# A minibinder against a bacterial YlbF family regulator

The binder covered a largely helical surface of the target, a bacterial YlbF family regulator. This surface comprised a helix carrying both hydrophobic and polar side chains, the loop and tail that follow it, and a separate patch around the end of another helix. All structures and binding outcomes below came from prediction, and none was measured experimentally.

Target sequence: METIEKCTEALIQAIQESKEYVRFCQVRDAVRMEPGLRQEINDFRRHVFAVQNAQEPLDMYGEQERLCRDYEEFRKNALVHEFLESELRVCRILQRIMADVAGAVDLDEQEVI

Starting binder, 79 residues in four helices: RSRRVRREAKVLRVMLRAFASSKAVDEILLRVVSGDPEDQRAARREVFRIAEEEDMSPGIFRVIQLQLDDVIEAVRREQ

A model of the two together, with the target as the first chain:
């Protein structure tokens, strides 16, 4: 087994054993037990993305206000809140790992920034 | 540009280079660091388009969105 591959497998196992991933899995499984809830979460996210990134600025303020009201009502569901929060915590772990790995290598790219 | 902006942009570049050409990634980064909200929204839409075309896993896409958020925030703090 290649050294990189072995270390990657160990990293994956550490992520899967983390309290953050374990909690997310528990919440994910609970969401799956509620009819239609996972789809409602997906629909909510698609709506938020569409409103936040629209090219039509004239209706932006009204759309944002409606989004805020919908967001508050949807988040009152404790299970939805926990799903979004636990998912974020896992994603932050992944983000940190990718940042550390990228920071460790010098690809000698010319910066455009 | 501050070290924070350059550092966060480097991370975003590495993430996006797994899915797009150097030219496409550079164009996205330039829009993000411009500080103009419409440029930044356009960059987000382009990342979404890439995610769909390259069959990017939803988890990877979410992490890239978080990194986009961090670069945009770093730019905002500098004015």
């Amino acid at each position: 087994m290649e050294t990189i591959e072995k270390c990657t497998e160990a990293l994956i196992q550490a992520i899967q054993e983390s309290k953050e991933y374990v909690r997310f899995c528990q919440v994910r499984d609970a969401v799956r037990m509620e009819p239609g809830l996972r789809q409602e979460i997906n629909d909510f996210r698609r709506h938020v993305f569409a409103v936040q990134n629209a090219q039509e600025p004239l209706d932006m303020y009204g759309e944002q206000e409606r989004l805020c009201r919908d967001y508050e009502e949807f988040r009152k569901n404790a299970l939805v809140h926990e799903f979004l929060e636990s998912e974020l915590r896992v994603c932050r772990i992944l983000q940190r790992i990718m940042a550390d790995v990228a920071g460790a290598v010098d690809l000698d790219e010319q910066e455009v920034i | 540009r501050s070290r924070r902006v350059r550092r966060e942009a480097k991370v975003l570049r590495v993430m996006l280079r797994a899915f797009a050409s150097s030219k496409a990634v550079d164009e996205i980064l330039l829009r993000v660091v411009s500080g103009d909200p419409e440029d930044q929204r356009a960059a987000r839409r382009e990342v979404f388009r890439i995610a769909e075309e390259e069959d990017m896993s939803p988890g990877i896409f979410r992490v890239i969105q978080l990194q986009l958020d961090d670069v945009i925030e770093a730019v905002r703090r500098e004015q």

Each step applied a set of swaps to the current lead, the best design up to that point, and was compared with it.

## The long target helix and the following loop

Step 1 combined L30M and L66F, and there was reason to expect weaker binding. Met30 still lay against target Val112. In binder helix 4, Phe66 retained target Leu88 and Cys91 but lost Arg92, suggesting that a flat ring fitted less well than leucine. The starting design was kept.

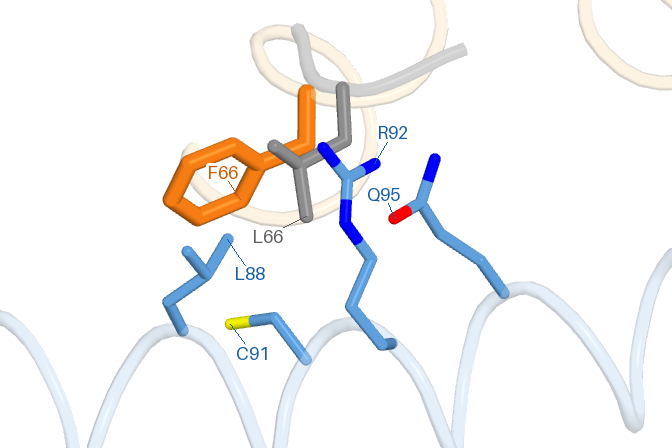
L66F beside target Leu88, Cys91, Arg92 and Gln95, with the old side chain gray, the new one orange and target residues blue. Here and below, any dashes link polar atoms that lie close in one sampled model; a bond that most other predictions lack is treated as absent in the text.

With R17K and R62L in step 2, the predicted interface was likely better than the current lead's. Position 17 had no steady contact either way. Binder Arg62 had formed a salt bridge with target Glu87 but sat near the positive target Arg45, whereas Leu62 packed against Glu87 and Cys91. Relief of repulsion plausibly contributed, although binder Arg13 lost its salt bridge to target Glu109. Both swaps were carried forward.

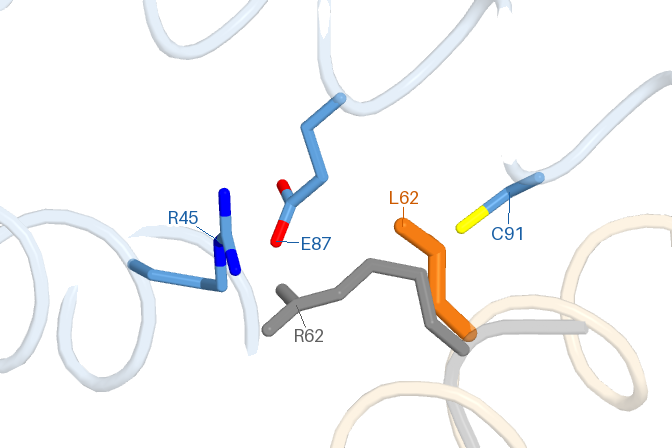
R62L with target Arg45, Glu87 and Cys91.

In step 3, the K10R, D70I form was predicted to perform worse than the current lead. In helix 1, Arg10 hydrogen-bonded to the target backbone at Ala102 and Val105, where lysine had reached only Val105. Ile70 merely rested against target Gln95, giving up aspartate's hydrogen bond to it and salt bridge to Arg92. That loss probably outweighed the gain, and neither swap was kept.

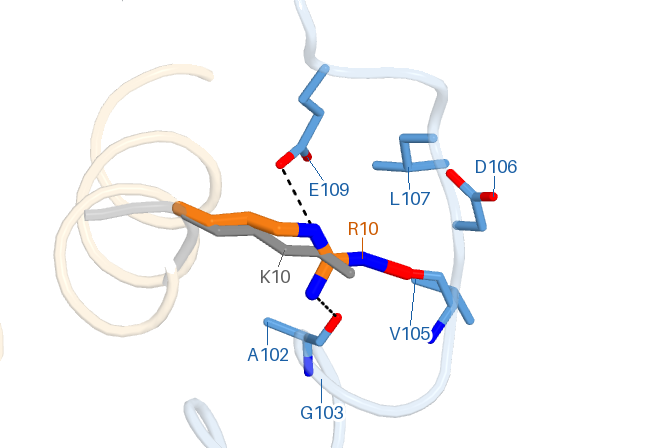
K10R near target Ala102, Val105 and Glu109.

Step 4 introduced K10R, V11L and G59V, with stronger binding expected. Arg10 again made both backbone hydrogen bonds and now also paired with target Glu109, a combination suited to its broad, charged guanidinium group. Leu11 stayed on target Ala99, and Val59 brushed Leu94 as well as Cys91. The contributions could not be separated, and all three entered the current lead.

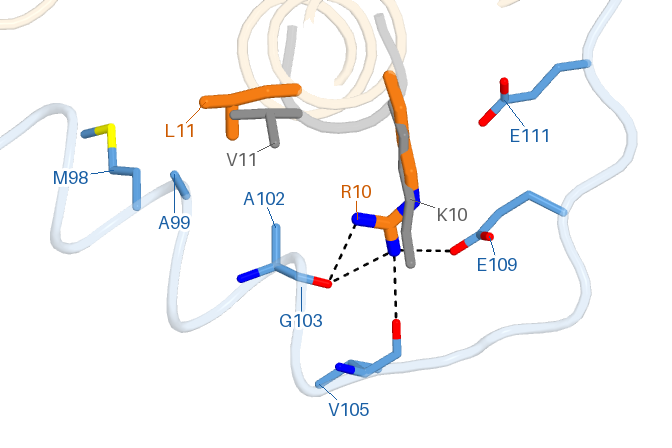
K10R and V11L with target Met98, Ala99, Ala102, Val105 and Glu109.

## The Asn53 patch, the tail and the Leu88 site

For L30F and R41T in step 5, the modelled interface was likely far worse than the current lead's. In helix 2, Phe30 held target Val112 but not Ile113, which binder Leu29 also lost. In helix 3, Arg41 had packed against target Asn53, while the shorter threonine only grazed Gln52 and Asn53. Two separate regions thus loosened, and the pair was dropped.

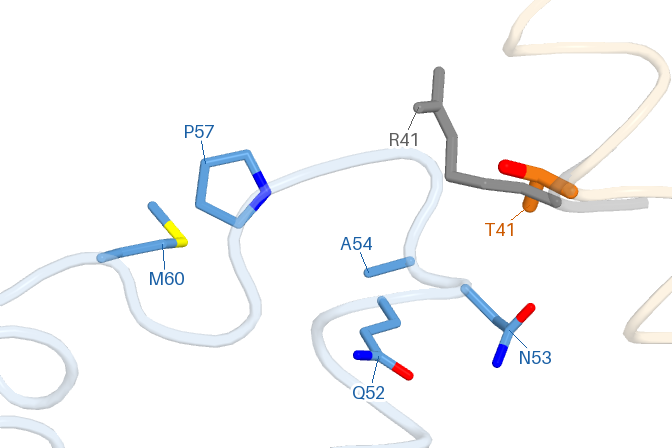
R41T near target Gln52, Asn53 and Ala54.

In step 6, the R41F, L66A form was predicted to perform far worse and was rejected. The complex could not be placed with confidence, so no new contacts could be assigned. Alanine presumably could not fill the space Leu66 had occupied against target Leu88, Cys91 and Arg92, but replacing Arg41 beside target Asn53 may also have mattered.

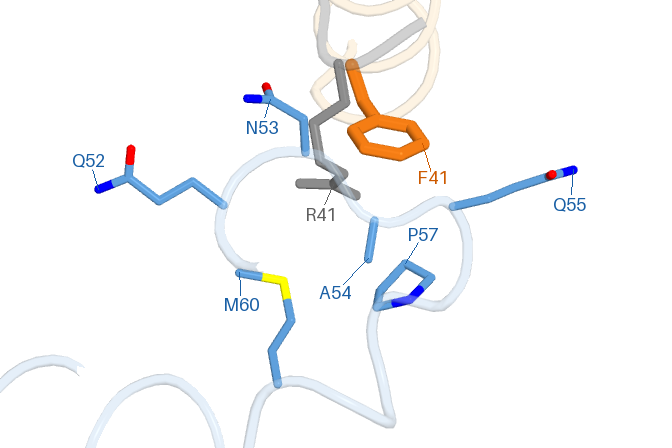
R41F, laid onto the earlier design's pose, near target Gln52, Asn53 and Gln55.

Step 7 paired L29G with I60V, and weaker binding was expected. Position 60 had no steady target contact before or after. Gly29 lost leucine's packing on target Ile113, binder Leu30 also left that residue, and binder Arg41 left target Asn53. Glycine removes hydrophobic surface and tends to destabilize helices, either of which could explain the result. The current lead was retained.

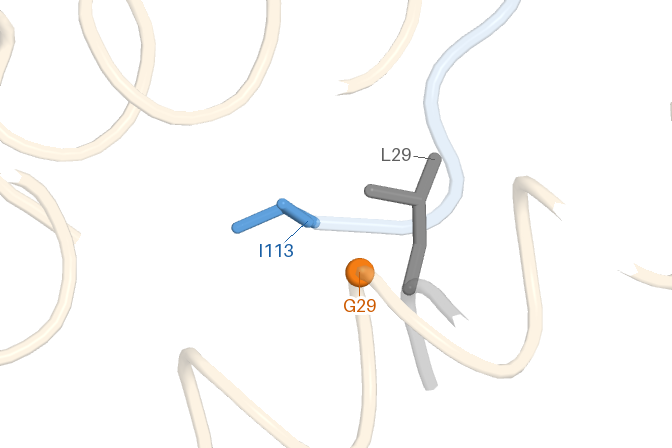
L29G beside target Ile113.

With L30M and L66W in step 8, the computed interface was likely far worse. Met30 had no steady hold on target Val112 or Ile113, and Trp66, like Phe66, reached Leu88 and Cys91 but not Arg92. The bulky ring may have shifted the binder, as new contacts appeared at target Ala54 and Pro57. Neither swap was adopted.

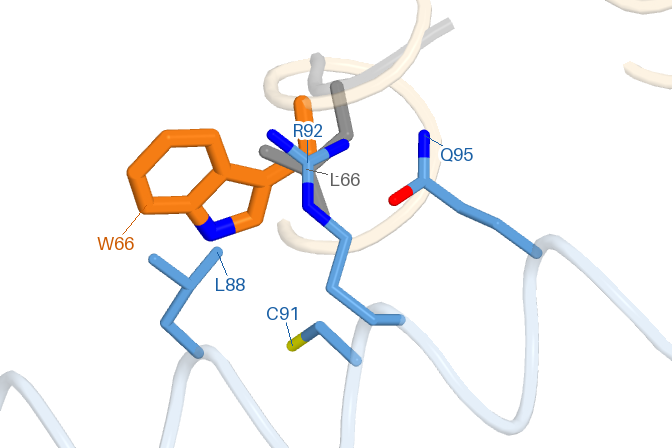
L66W with target Leu88, Cys91, Arg92 and Gln95.

In step 9, the M15Q, L66S form was predicted to perform far worse, with no reliable binding arrangement. Met15 had lain against target Met98, and Leu66 against Leu88, Cys91 and Arg92. Making both positions polar probably removed hydrophobic packing at two points along the same target helix. The pair was discarded.

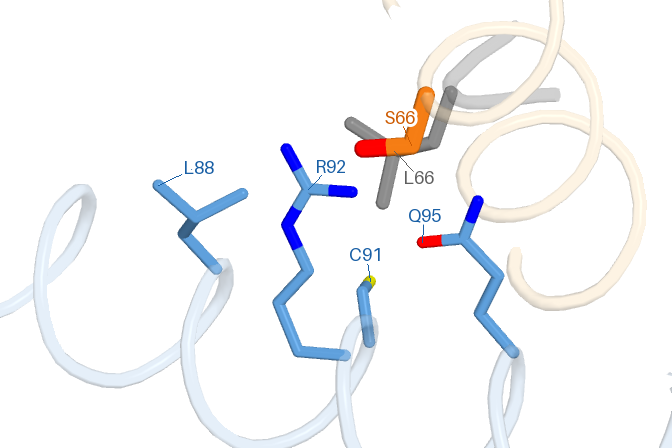
L66S near target Leu88, Cys91, Arg92 and Gln95.

Step 10 combined L29F, L30Y and D70I, and much weaker binding was expected. Phe29 reached target Val112 as well as Ile113, but Tyr30 scarcely met Val112 and binder Asp26 lost it. Ile70 again forfeited the polar bonds to target Arg92 and Gln95, and binder Leu66 slipped off Leu88. Wider packing at position 29 apparently did not compensate, and none was kept.

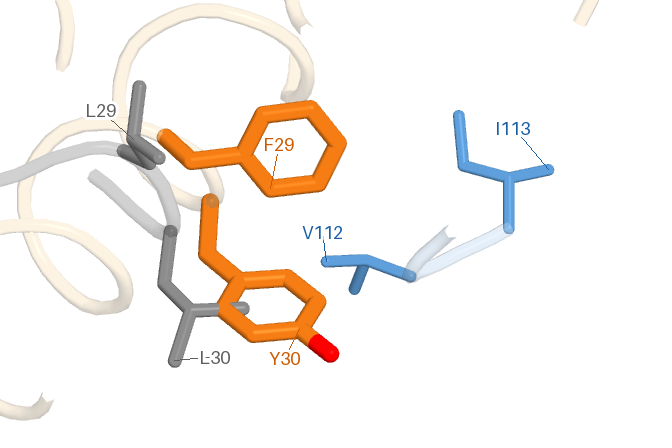
L30Y and L29F against target Val112 and Ile113.

## The Met98 surface and its flanking sites

For L11I and F48Y in step 11, the predicted interface was likely equal to the current lead's. Ile11 remained on target Ala99, and Tyr48 in helix 3 remained on target Phe49. These conservative swaps seemed to preserve the hydrophobic and aromatic packing without adding to it, and the current lead stood.

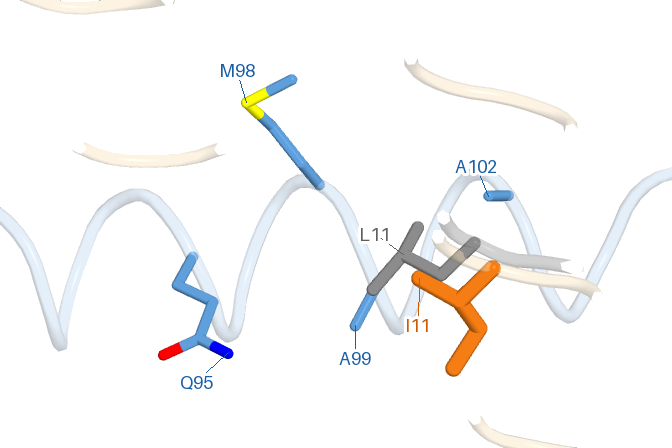
L11I with target Gln95, Met98, Ala99 and Ala102.

In step 12, the L29Y, V33F, R45S form was predicted to perform far worse and was set aside. Tyr29 touched target Val112 and Ile113, and Phe33 kept Ile113. Ser45 hydrogen-bonded to target Asn53 and Gln55 but lacked arginine's packing against them, while binder Arg41 and Arg44 both left Asn53. Extra hydrogen bonds may have been a poor substitute for long side chains, though the new rings could also have been responsible.

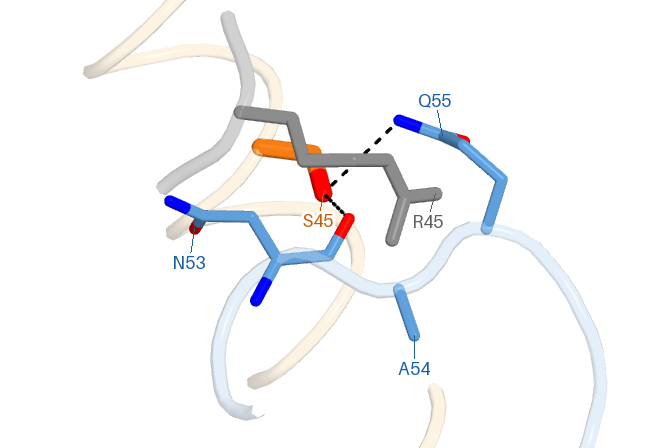
R45S with target Asn53, Ala54 and Gln55.

Step 13 introduced R41P and L66I, with much weaker binding expected. Pro41 still met target Asn53, but binder Arg44 no longer did. Ile66 retained target Leu88 and Cys91 and exchanged Arg92 for Gln95. Proline may have distorted helix 3, and isoleucine's earlier branching may have altered the fit of helix 4. Both were rejected.

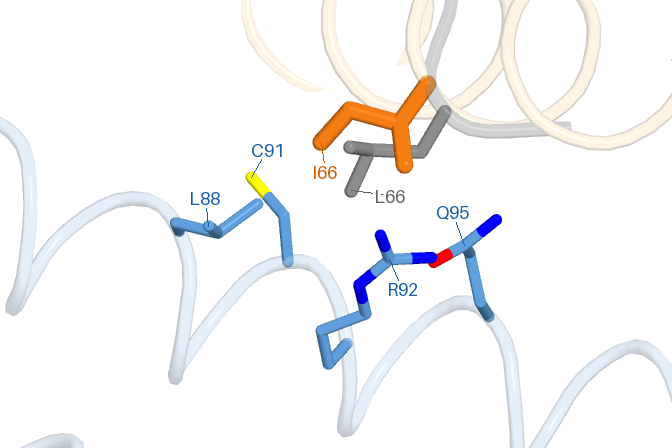
L66I among target Leu88, Cys91, Arg92 and Gln95.

With L11F, M15L and Q67T in step 14, the modelled interface was likely on a par with the current lead's. Phe11 spread across target Met98, Ala99 and Ala102, and Thr67 preserved the hydrogen bond to Gln95. However, Leu15 only skimmed Met98, and binder Val63 lost target Cys91 and Leu94. Gains and losses may have cancelled, and the swaps were not retained.

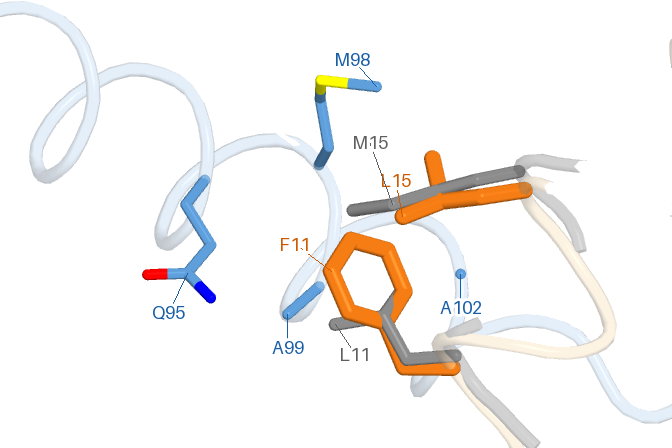
L11F and M15L near target Gln95, Met98, Ala99 and Ala102.

In step 15, the R41H, R45M form was predicted to perform far worse and was dropped. His41 kept its packing on target Asn53 and added a hydrogen bond to its backbone. Met45 lost arginine's hydrogen bond to that backbone and its packing on Asn53 and Gln55, only brushing Phe49. This suggested that length without polar groups was insufficient at position 45.

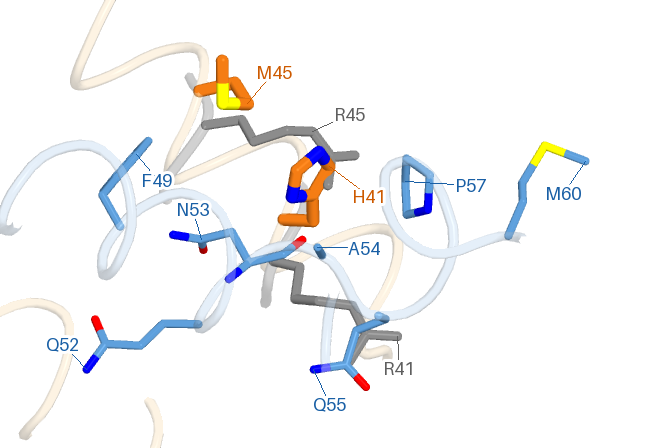
R41H and R45M with target Phe49, Asn53 and Gln55.

## Ile113 and the surface facing binder helix 1

Step 16 paired R1H with V5L, and there was reason to expect stronger binding. In the binder's N-terminal loop, His1 packed against target Ile113, which arginine had only grazed, although binder Leu30 lost that contact. Position 5 had no steady target contact, but leucine's greater helix propensity may have helped. These small changes did not fully explain the gain. Both swaps were carried forward.

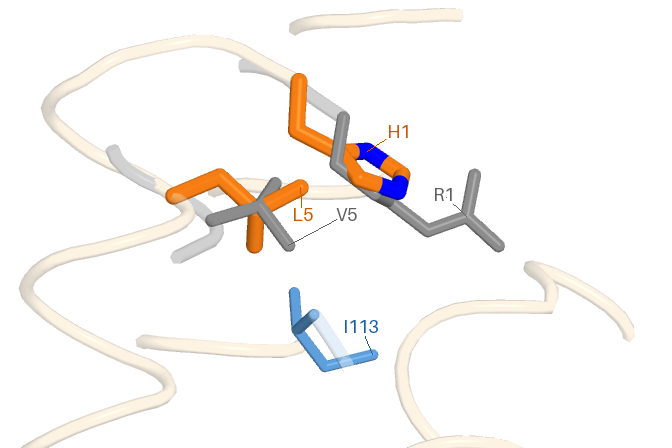
R1H and V5L with target Ile113.

For A9N and L11W in step 17, the predicted interface was likely worse than the current lead's. Polar Asn9 largely lost alanine's contact with the hydrophobic target Ile113. Trp11 kept target Met98 and Ala99, reached Gln95 and hydrogen-bonded to the Met98 backbone. A cost at position 9 or crowding by the large ring may have outweighed these additions, and neither swap was kept.

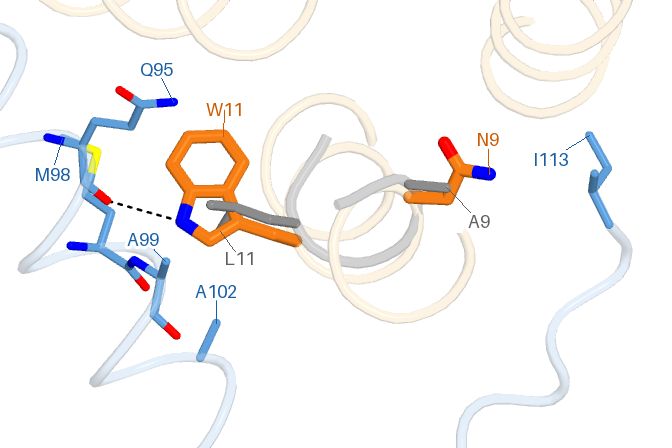
L11W and A9N with target Gln95, Met98, Ala99 and Ile113.

In step 18, the L11I, E52Y form was predicted to perform worse and was not adopted. Ile11 held target Ala99 but lost Met98, which Leu11 reached in this lead. Position 52 had no steady target contact either way. The lost packing might explain the contrast with step 11, but an indirect effect of Tyr52 could not be excluded.

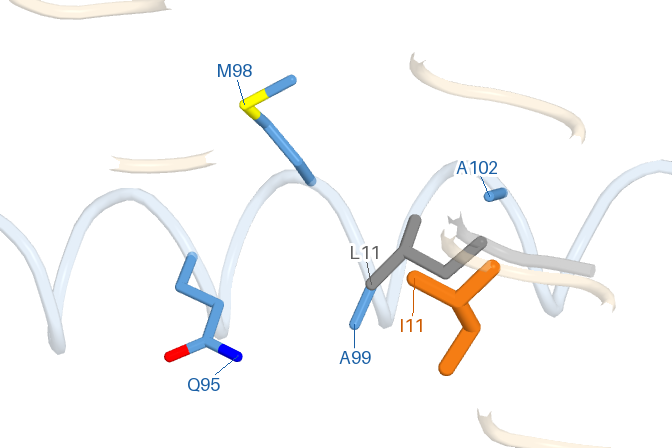
L11I beside target Gln95, Met98, Ala99 and Ala102.

## The resulting interface

The best design came from step 16 and carried R1H, V5L, K10R, V11L, R17K, G59V and R62L. It was predicted to bind far better than the starting design, with a confidently modelled interface.

Final sequence: HSRRLRREARLLRVMLKAFASSKAVDEILLRVVSGDPEDQRAARREVFRIAEEEDMSPVIFLVIQLQLDDVIEAVRREQ

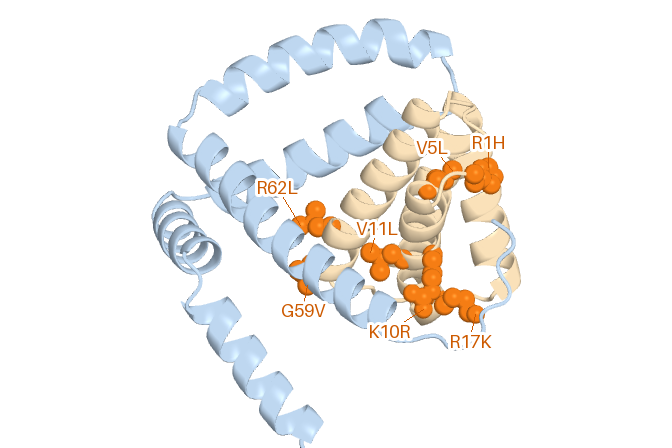
The whole final complex, with the target pale blue, the binder pale orange and side chains that differ from the start as orange spheres.

Because swaps were always made in groups, individual preferences remained inferences. Along the long target helix, the predictions favored aliphatic binder side chains: Leu62 against Glu87 and Cys91, Val63 against Cys91, Leu94 and Gln95, and Leu66 against Leu88, Cys91 and Arg92. Binder Leu11 and Met15 covered target Met98, with some apparent latitude at position 11. Polar partners were favored alongside this packing, namely binder Asp70 for target Arg92 and Gln95, a hydrogen-bonding residue at 67 for Gln95, and Arg10 for Glu109 and the nearby backbone.

At the target's Asn53 patch, the predictions favored long, polar arginines at binder positions 41 and 45, with an aromatic ring at 48 against target Phe49. The tail residues Val112 and Ile113 were best covered by modestly sized side chains, including binder His1, Ala9, Leu30 and Val33. The predictions argued against replacing binder Leu66, Arg41 or Arg45, placing glycine at 29 or rings at 29 and 30, making position 70 hydrophobic, and keeping a positive charge at 62 beside target Arg45.